Designing a minibinder for 5-formyltetrahydrofolate cyclo-ligase

How does a small protein grip a surface crowded with positive charge? This site on bacterial 5-formyltetrahydrofolate cyclo-ligase presents exposed leucines among flexible lysines and arginines, so a partner must cover greasy atoms while leaving charged groups paired or in water. All structures and outcomes here come from computation, not measurement.

Target sequence: MNKEEIRRNILKKRLSLLKEDIKNKSQQVFLNLADTVEYRNSRNIMFYAATRSEVQTEEMIKTSMRMGKNIFIPIILSDCINLAASKIFDFDTELEKGKKGILEPKKEYYRLFPPENIDLIIIPGVAFDLSGNRIGRGFGYYDNFLRKIHTSTKIIALAFEMQIVKKIPNDKNDIPVHKIITEKRIINSIEYIVSSI

Starting binder, 85 residues: GAAEIKAEIIRQRQRLVELLDELGEAGPGSGADAAIDAVYDEVDDLNTFDEDDASEDELRDHLDAVLRFQRKVQILIDRIRRDAQ

Structure prediction before any mutation:
């Protein structure tokens, strides 16, 4: 199955997701994420602001802030190609609906942060395989951003189990994720460059 | 009201899934892959809409968009089936 066939299949399944299922599965995903050493040890975490049909991150972000972690949300830079990481202190007051209803930091709260200093990146996608390959939402925003991070930075994907597929065709230049967290399990994809402790 | 529009959006998403199932049965080998991919780009956009965080006007606009999109999908299915005959 090629990438487009996989993408089609998963996007169709996401149309049928019900709000209560999304909520319940997202809560279990957070419980599983919280059990990882990567989450527990991280201080500087970039989270995505979830669309309705993604694993929801609002409560994860708020809980992480209460635990004293530094939280960053992506912004699309003026070149419309690259992401930056922007620190936020308050999910409810510092974000606004951007294009297509995706929350992004209000301009007065832009606090740009060097990508190389992020410890953990929480990444979305359309589909993932057990080797950590992913199909994203086009334009390559995360692909470009992941080239800028430090080799010690951990990459964890959040997904519903139905987004896990057998094999995704990959390019040698693609950066696989280290772990995938679903409502059912923690998938240890492949070993990547691990920084010294 | 808003509650009735939300319920209709959810129902029409399920009807859209049925149309996409039909497209998936008709599409392979048809030579229409680019058109089918464009359909799924719009599905991806539709998957971002949060009916619980939308004004009544936004709900009506989104429902109208879903219904127009269903019609586009049906037209594509009909074209593929006609070309296969």
């Amino acid at each position: 199955m090629n990438k487009e066939e996989i993408r089609r299949n998963i996007l169709k399944k996401r149309l049928s997701l019900l709000k209560e299922d999304i909520k319940n599965k997202s809560q279990q995903v957070f419980l599983n994420l919280a059990d990882t050493v990567e989450y527990r040890n991280s201080r500087n975490i970039m989270f995505y602001a979830a669309t309705r049909s993604e694993v929801q991150t609002e409560e994860m972000i708020k809980t992480s802030m209460r635990m004293g972690k530094n939280i960053f949300i992506p912004i699309i830079l003026s070149d419309c190609i690259n992401l930056a990481a922007s620190k936020i202190f308050d999910f409810d007051t510092e974000l606004e609906k951007g294009k297509k209803g995706i929350l992004e930091p209000k301009k007065e709260y832009y606090r740009l942060f060097p990508p190389e200093n992020i410890d953990l990146i929480i990444i979305p996608g359309v589909a993932f395989d057990l080797s950590g390959n992913r199909i994203g939402r086009g334009f390559g925003y995360y692909d470009n951003f992941l080239r800028k991070i430090h080799t010690s930075t951990k990459i964890i994907a959040l997904a519903f189990e139905m987004q896990i597929v057998k094999k995704i065709p990959n390019d040698k230049n693609d950066i696989p994720v280290h772990k995938i967290i679903t409502e059912k399990r923690i998938i240890n994809s492949i070993e990547y460059i691990v920084s010294s402790i | 009201g808003a509650a009735e529009i939300k319920a209709e959006i959810i129902r029409q998403r399920q009807r859209l899934v049925e149309l996409l199932d039909e497209l998936g049965e008709a599409g392979p080998g048809s030579g229409a892959d680019a058109a089918i991919d464009a359909v799924y780009d719009e599905v991806d956009d539709l998957n971002t809409f949060d009916e619980d965080d939308a004004s009544e006007d936004e709900l009506r606009d989104h429902l109208d968009a879903v219904l127009r999109f269903q019609r586009k999908v049906q037209i594509l299915i009909d074209r593929i089936r006609r070309d296969a005959q």

Each mutant is made from, and compared with, the template, meaning the best binder so far.

If L20Q+E51Y is introduced, what happens to binding?

Result: Predicted binding decreases sharply. In the template, first-helix L20 rests against target K12, and loop residue E51 forms a salt bridge with target R52. The mutant cannot be placed reliably on the target. Losing either the nonpolar contact or the charge pair could be responsible, and neither mutation is kept.

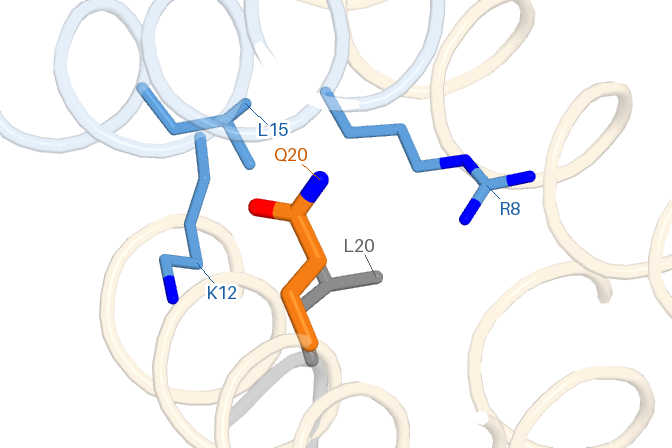
L20Q overlaid on the template's pose, with the old side chain gray, the new one orange, and target R8, K12 and L15 blue. In every panel, a dashed line is a polar contact in that particular model; the text counts only contacts that most of the models share.

Should I expect T48D to leave binding intact, or change it?

Result: Expect a large change for the worse. T48, in the binder's second helix, touches target T51. Aspartate keeps that contact, adding a hydrogen bond to it and a salt bridge to target R137. However, binder D33, V43 and D45 lose interactions with target R8, L15 and K100, respectively. The local gain may come at the expense of the whole helix's fit.

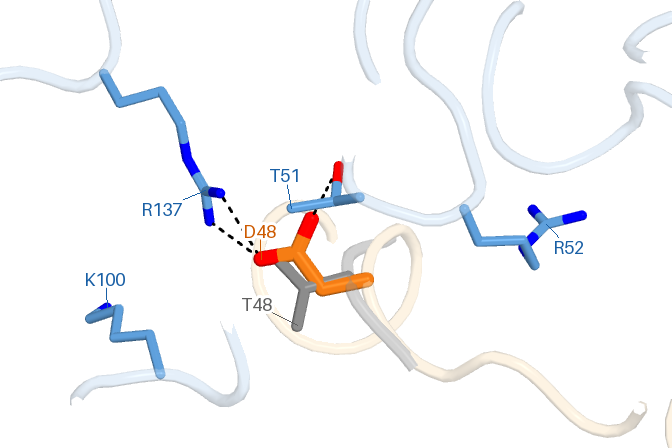
T48D beside target T51, K100 and R137.

Does R13Y+V17Y strengthen or weaken the complex?

Result: It greatly weakens the modelled complex. On the template's first helix, R13 lies near the like-charged target R52, and V17 nestles against target K12 and L15. With both tyrosines, no dependable binding arrangement emerges. The rings may be too bulky, though there are no contacts to confirm it.

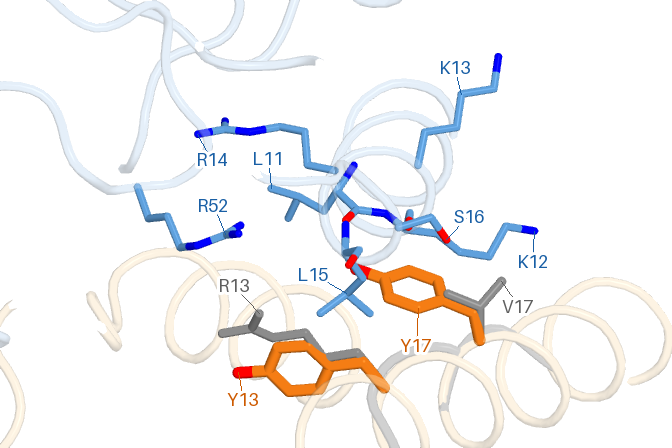
R13Y+V17Y overlaid on the template's pose near target K12, L15 and R52.

Up, down, or flat: how does L20I+Y40D affect binding?

Result: Far down, by prediction. Isoleucine preserves the contact of binder position 20 with target K12. Second-helix Y40 lies across target R8 and L11, whereas aspartate pairs with R8 and gives up L11. Binder D33 also loses its salt bridge to that arginine, and I36 its packing there. A new charge pair seems a poor substitute for the ring, although L20I may contribute.

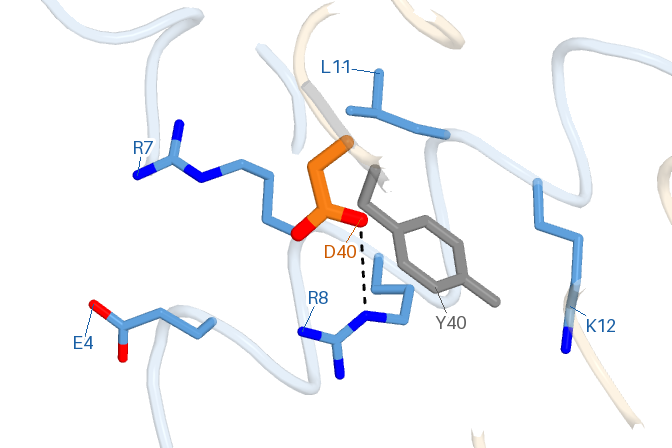
Y40D among target R7, R8 and L11.

What happens to binding with V17W+D50W?

Result: Computed binding decreases steeply. Binder V17 originally meets target K12 and L15, while loop residue D50 only grazes target R52. The mutant's position on the target is uncertain. Crowding at binder position 17 would fit both this result and the earlier tyrosine, but neither ring is tested alone.

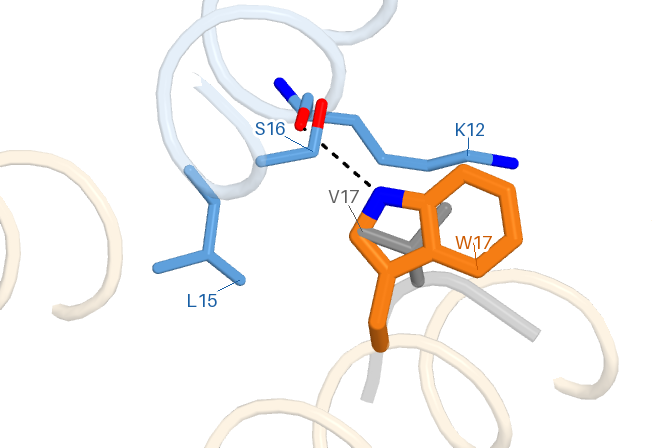
V17W beside target K12, L15 and S16.

Should I expect D37N to preserve binding, or change it?

Result: Expect a change for the better. Second-helix D37 forms a salt bridge with target R8 but also sits against the negatively charged target E4. Asparagine, similar in size and neutral, hydrogen-bonds to both. It probably relieves repulsion while still holding the arginine, a reminder that a positive surface can have acidic spots. This mutant becomes the template.

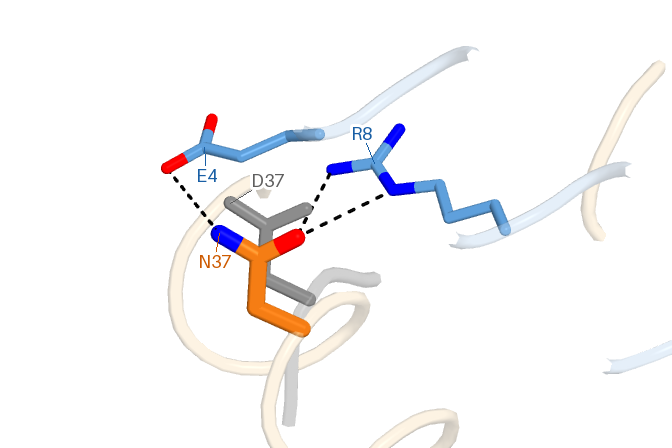
D37N with target E4 and R8.

Does I36E+D53Q strengthen or weaken the complex?

Result: It weakens the predicted complex. Second-helix I36 leans on target R8, and glutamate keeps that contact while adding a salt bridge. In the binder's loop, D53 hardly reaches target K97, and glutamine only brushes target E58 and K97. These contacts do not explain the decline, and the template stays unchanged.

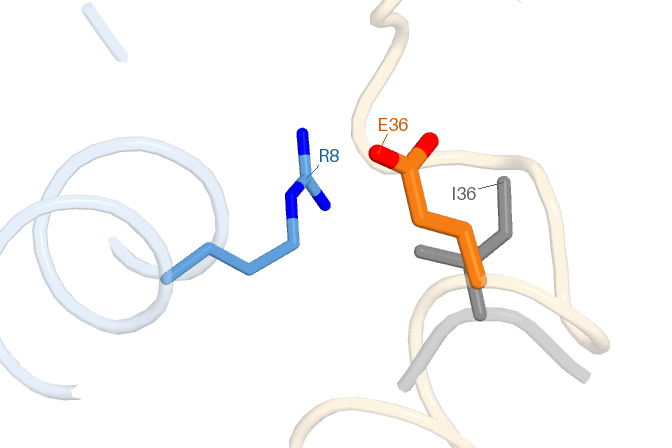
I36E next to target R8.

Is binding up, down, or flat with L16W+N47Y?

Result: Predicted binding is far down. First-helix position 16 touches target L15 as either leucine or tryptophan. Second-helix N47 hydrogen-bonds to the backbone of target L11 and L15, and through its own backbone to target S53. Tyrosine lies against target L15, R52 and S53 but makes none of those bonds. Binder V17 and D21 also lose packing with target K12, and binder V43 with target L11. Losing the asparagine anchor is a plausible cause, though the tryptophan could share the blame.

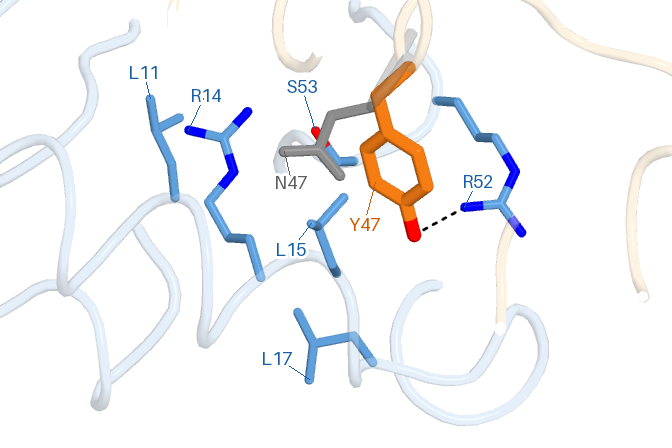
N47Y among target L11, L15, R52 and S53.

If A2K+Y40V is introduced, what happens to binding?

Result: Modelled binding decreases greatly. Position 2, early in the binder's first helix, makes no lasting target contact in either form. Valine at 40 touches target R7 and R8 but misses L11, which tyrosine covers. Binder N37 loses its hydrogen bond to target R8, and binder D44 its salt bridge to target R7, while binder R13 shifts from target R52 to L15. The smaller side chain at 40 may unsettle its neighbours.

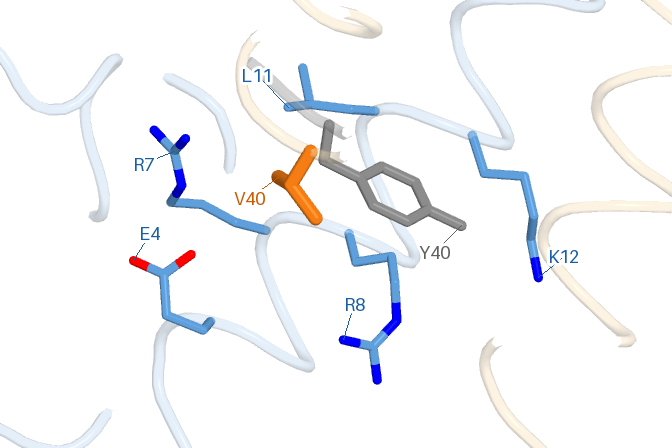
Y40V beside target R7, R8 and L11.

Should I expect Y40N+D45L to leave binding intact, or change it?

Result: Expect it to become much worse. Asparagine at 40 hydrogen-bonds to target E4 and touches R8, but again the tyrosine's contact with L11 disappears. Further along the second helix, leucine forfeits the salt bridge from D45 to target K100 and finds no steady partner. Binder I36, N37 and D44 lose interactions too. Either mutation could be costly.

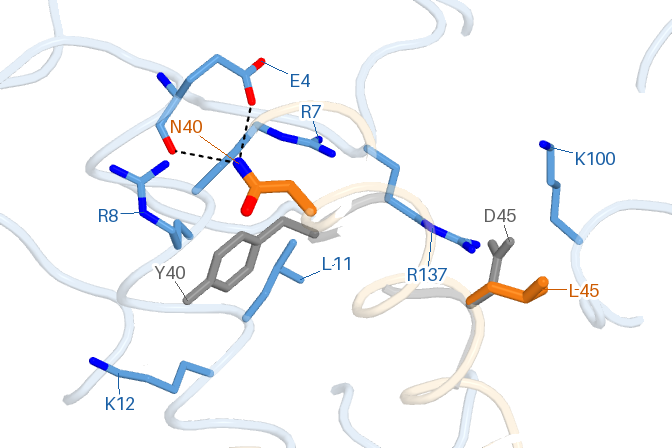
Y40N+D45L with target E4, R8, L11 and K100.

Does R13W strengthen or weaken the complex?

Result: It severely weakens the computed complex. Binder R13 rests against target R52 despite their shared charge, yet tryptophan leaves no trustworthy docked structure. As with the earlier tyrosine, a rigid ring may fit poorly where a flexible, water-friendly chain sits. An apparent charge conflict does not guarantee that a replacement will help.

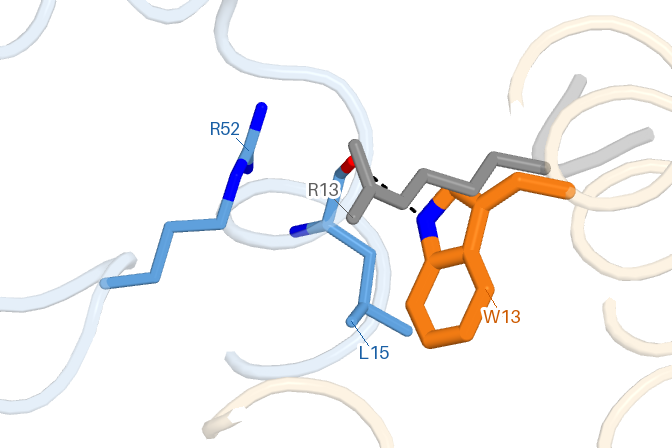
R13W near target L15 and R52.

Up, down, or flat: how does D53K+R68A affect binding?

Result: Up, by prediction. Where binder D53 scarcely meets target K97, lysine makes a backbone hydrogen bond to it and a salt bridge to target E58. The binder's own E58 gains a salt bridge to target K97, and binder R13 gains contact with target L15. Third-helix position 68 has no steady target contact before or after. The loop's charge reversal is the likelier explanation, though it is not isolated. Both mutations enter the template.

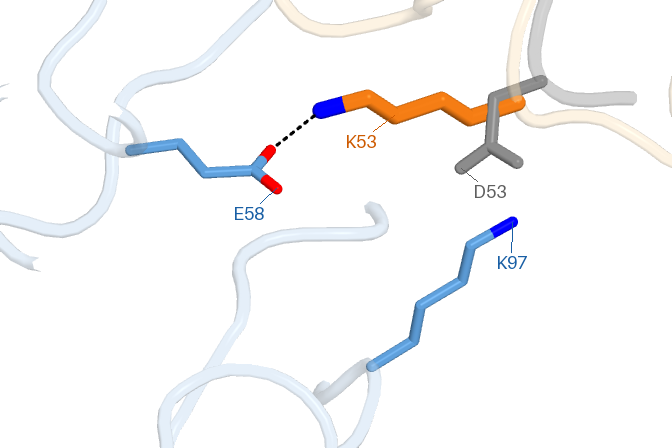
D53K with target E58 and K97.

What happens to binding if D44H is introduced?

Result: Predicted binding decreases sharply. Second-helix D44 forms salt bridges with target R7 and R137. Histidine retains packing against target L11 and R137 and hydrogen-bonds to the latter, but both bridges vanish, as does the one from binder D41 to target R7. A mostly neutral ring apparently cannot replace a negative charge between these arginines.

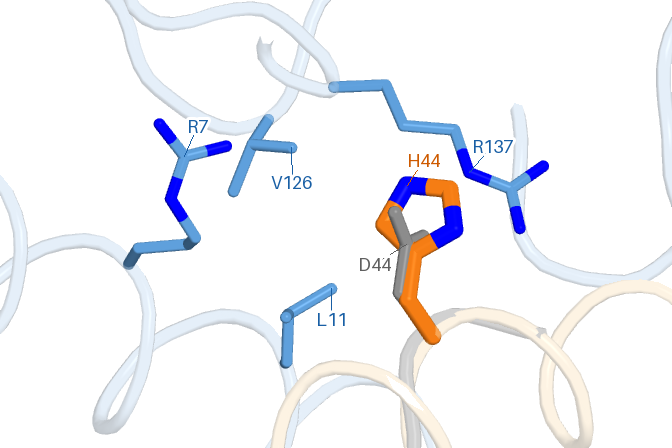
D44H among target R7, L11 and R137.

Should I expect L46I+L63I to preserve binding, or change it?

Result: Expect a change for the better. Second-helix L46 only skims target R52, whereas isoleucine settles against target L15, which binder R13 no longer touches. Third-helix position 63 makes no consistent target contact in either form. Branching nearer the backbone may help position 46 cover the exposed leucine, though an internal effect of L63I is possible. Both mutations are carried forward.

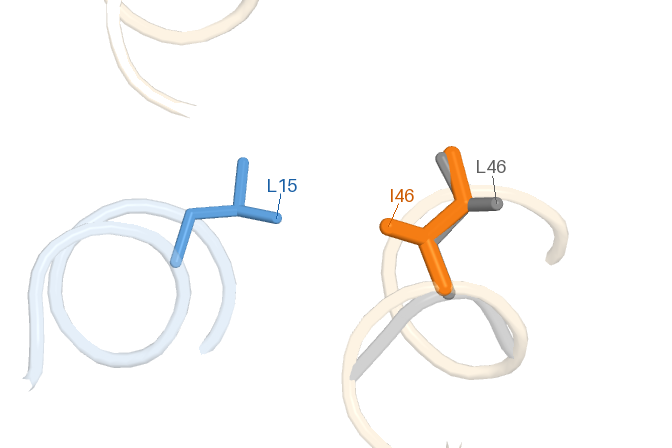
L46I beside target L15.

Does D41Q+T48Q strengthen or weaken the complex?

Result: It weakens the modelled complex. On the second helix, glutamine at 41 gives up the salt bridge to target R7, while glutamine at 48 keeps contact with target T51 and also reaches R137. Binder E51 gains interactions with target K19 and R52. However, binder D44 loses its bridge to target R7, D45 its packing on target K100, and N47 its backbone-to-backbone bond with target S53. These losses probably outweigh the gains, and the template stands.

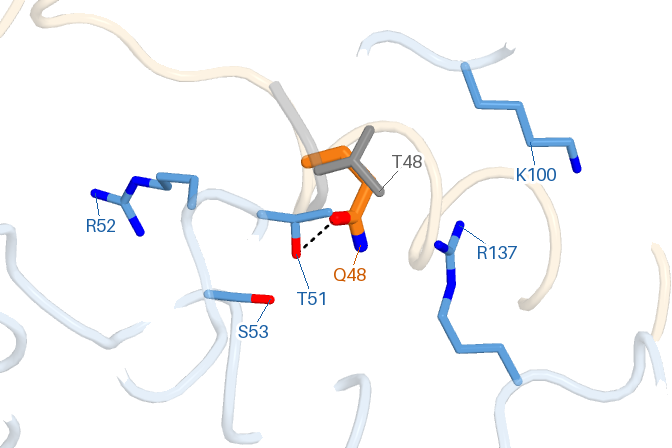
T48Q near target T51, S53 and R137.

The best design overall is D37N+L46I+D53K+L63I+R68A, predicted to bind far better than the start, with a confidently modelled interface.

Final sequence: GAAEIKAEIIRQRQRLVELLDELGEAGPGSGADAAINAVYDEVDDINTFDEDKASEDELRDHIDAVLAFQRKVQILIDRIRRDAQ

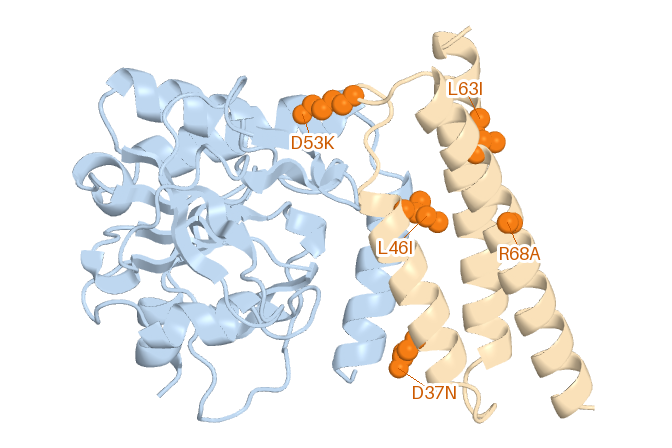
The final complex, with the target pale blue, the binder pale orange, and side chains that differ from the start as orange spheres.

What does this target want from a binder? The predictions favor nonpolar cover for target L11 and L15, supplied by binder L16, V17, Y40, V43 and I46. Around that patch they favor acids at binder 41, 44 and 45, facing target R7, R137 and K100, and a small amide at 47 to bond with the target's backbone. Near the target's own acids the preference changes: neutral asparagine at binder 37 beside target E4, and probably lysine at binder 53 opposite target E58.

The predictions also favor keeping binder R13 and T48. With less certainty, since these mutations come in pairs, they argue against large rings at 17 or 47 and against shrinking Y40. An added salt bridge is not enough on its own, particularly when it costs packing or charge pairs elsewhere.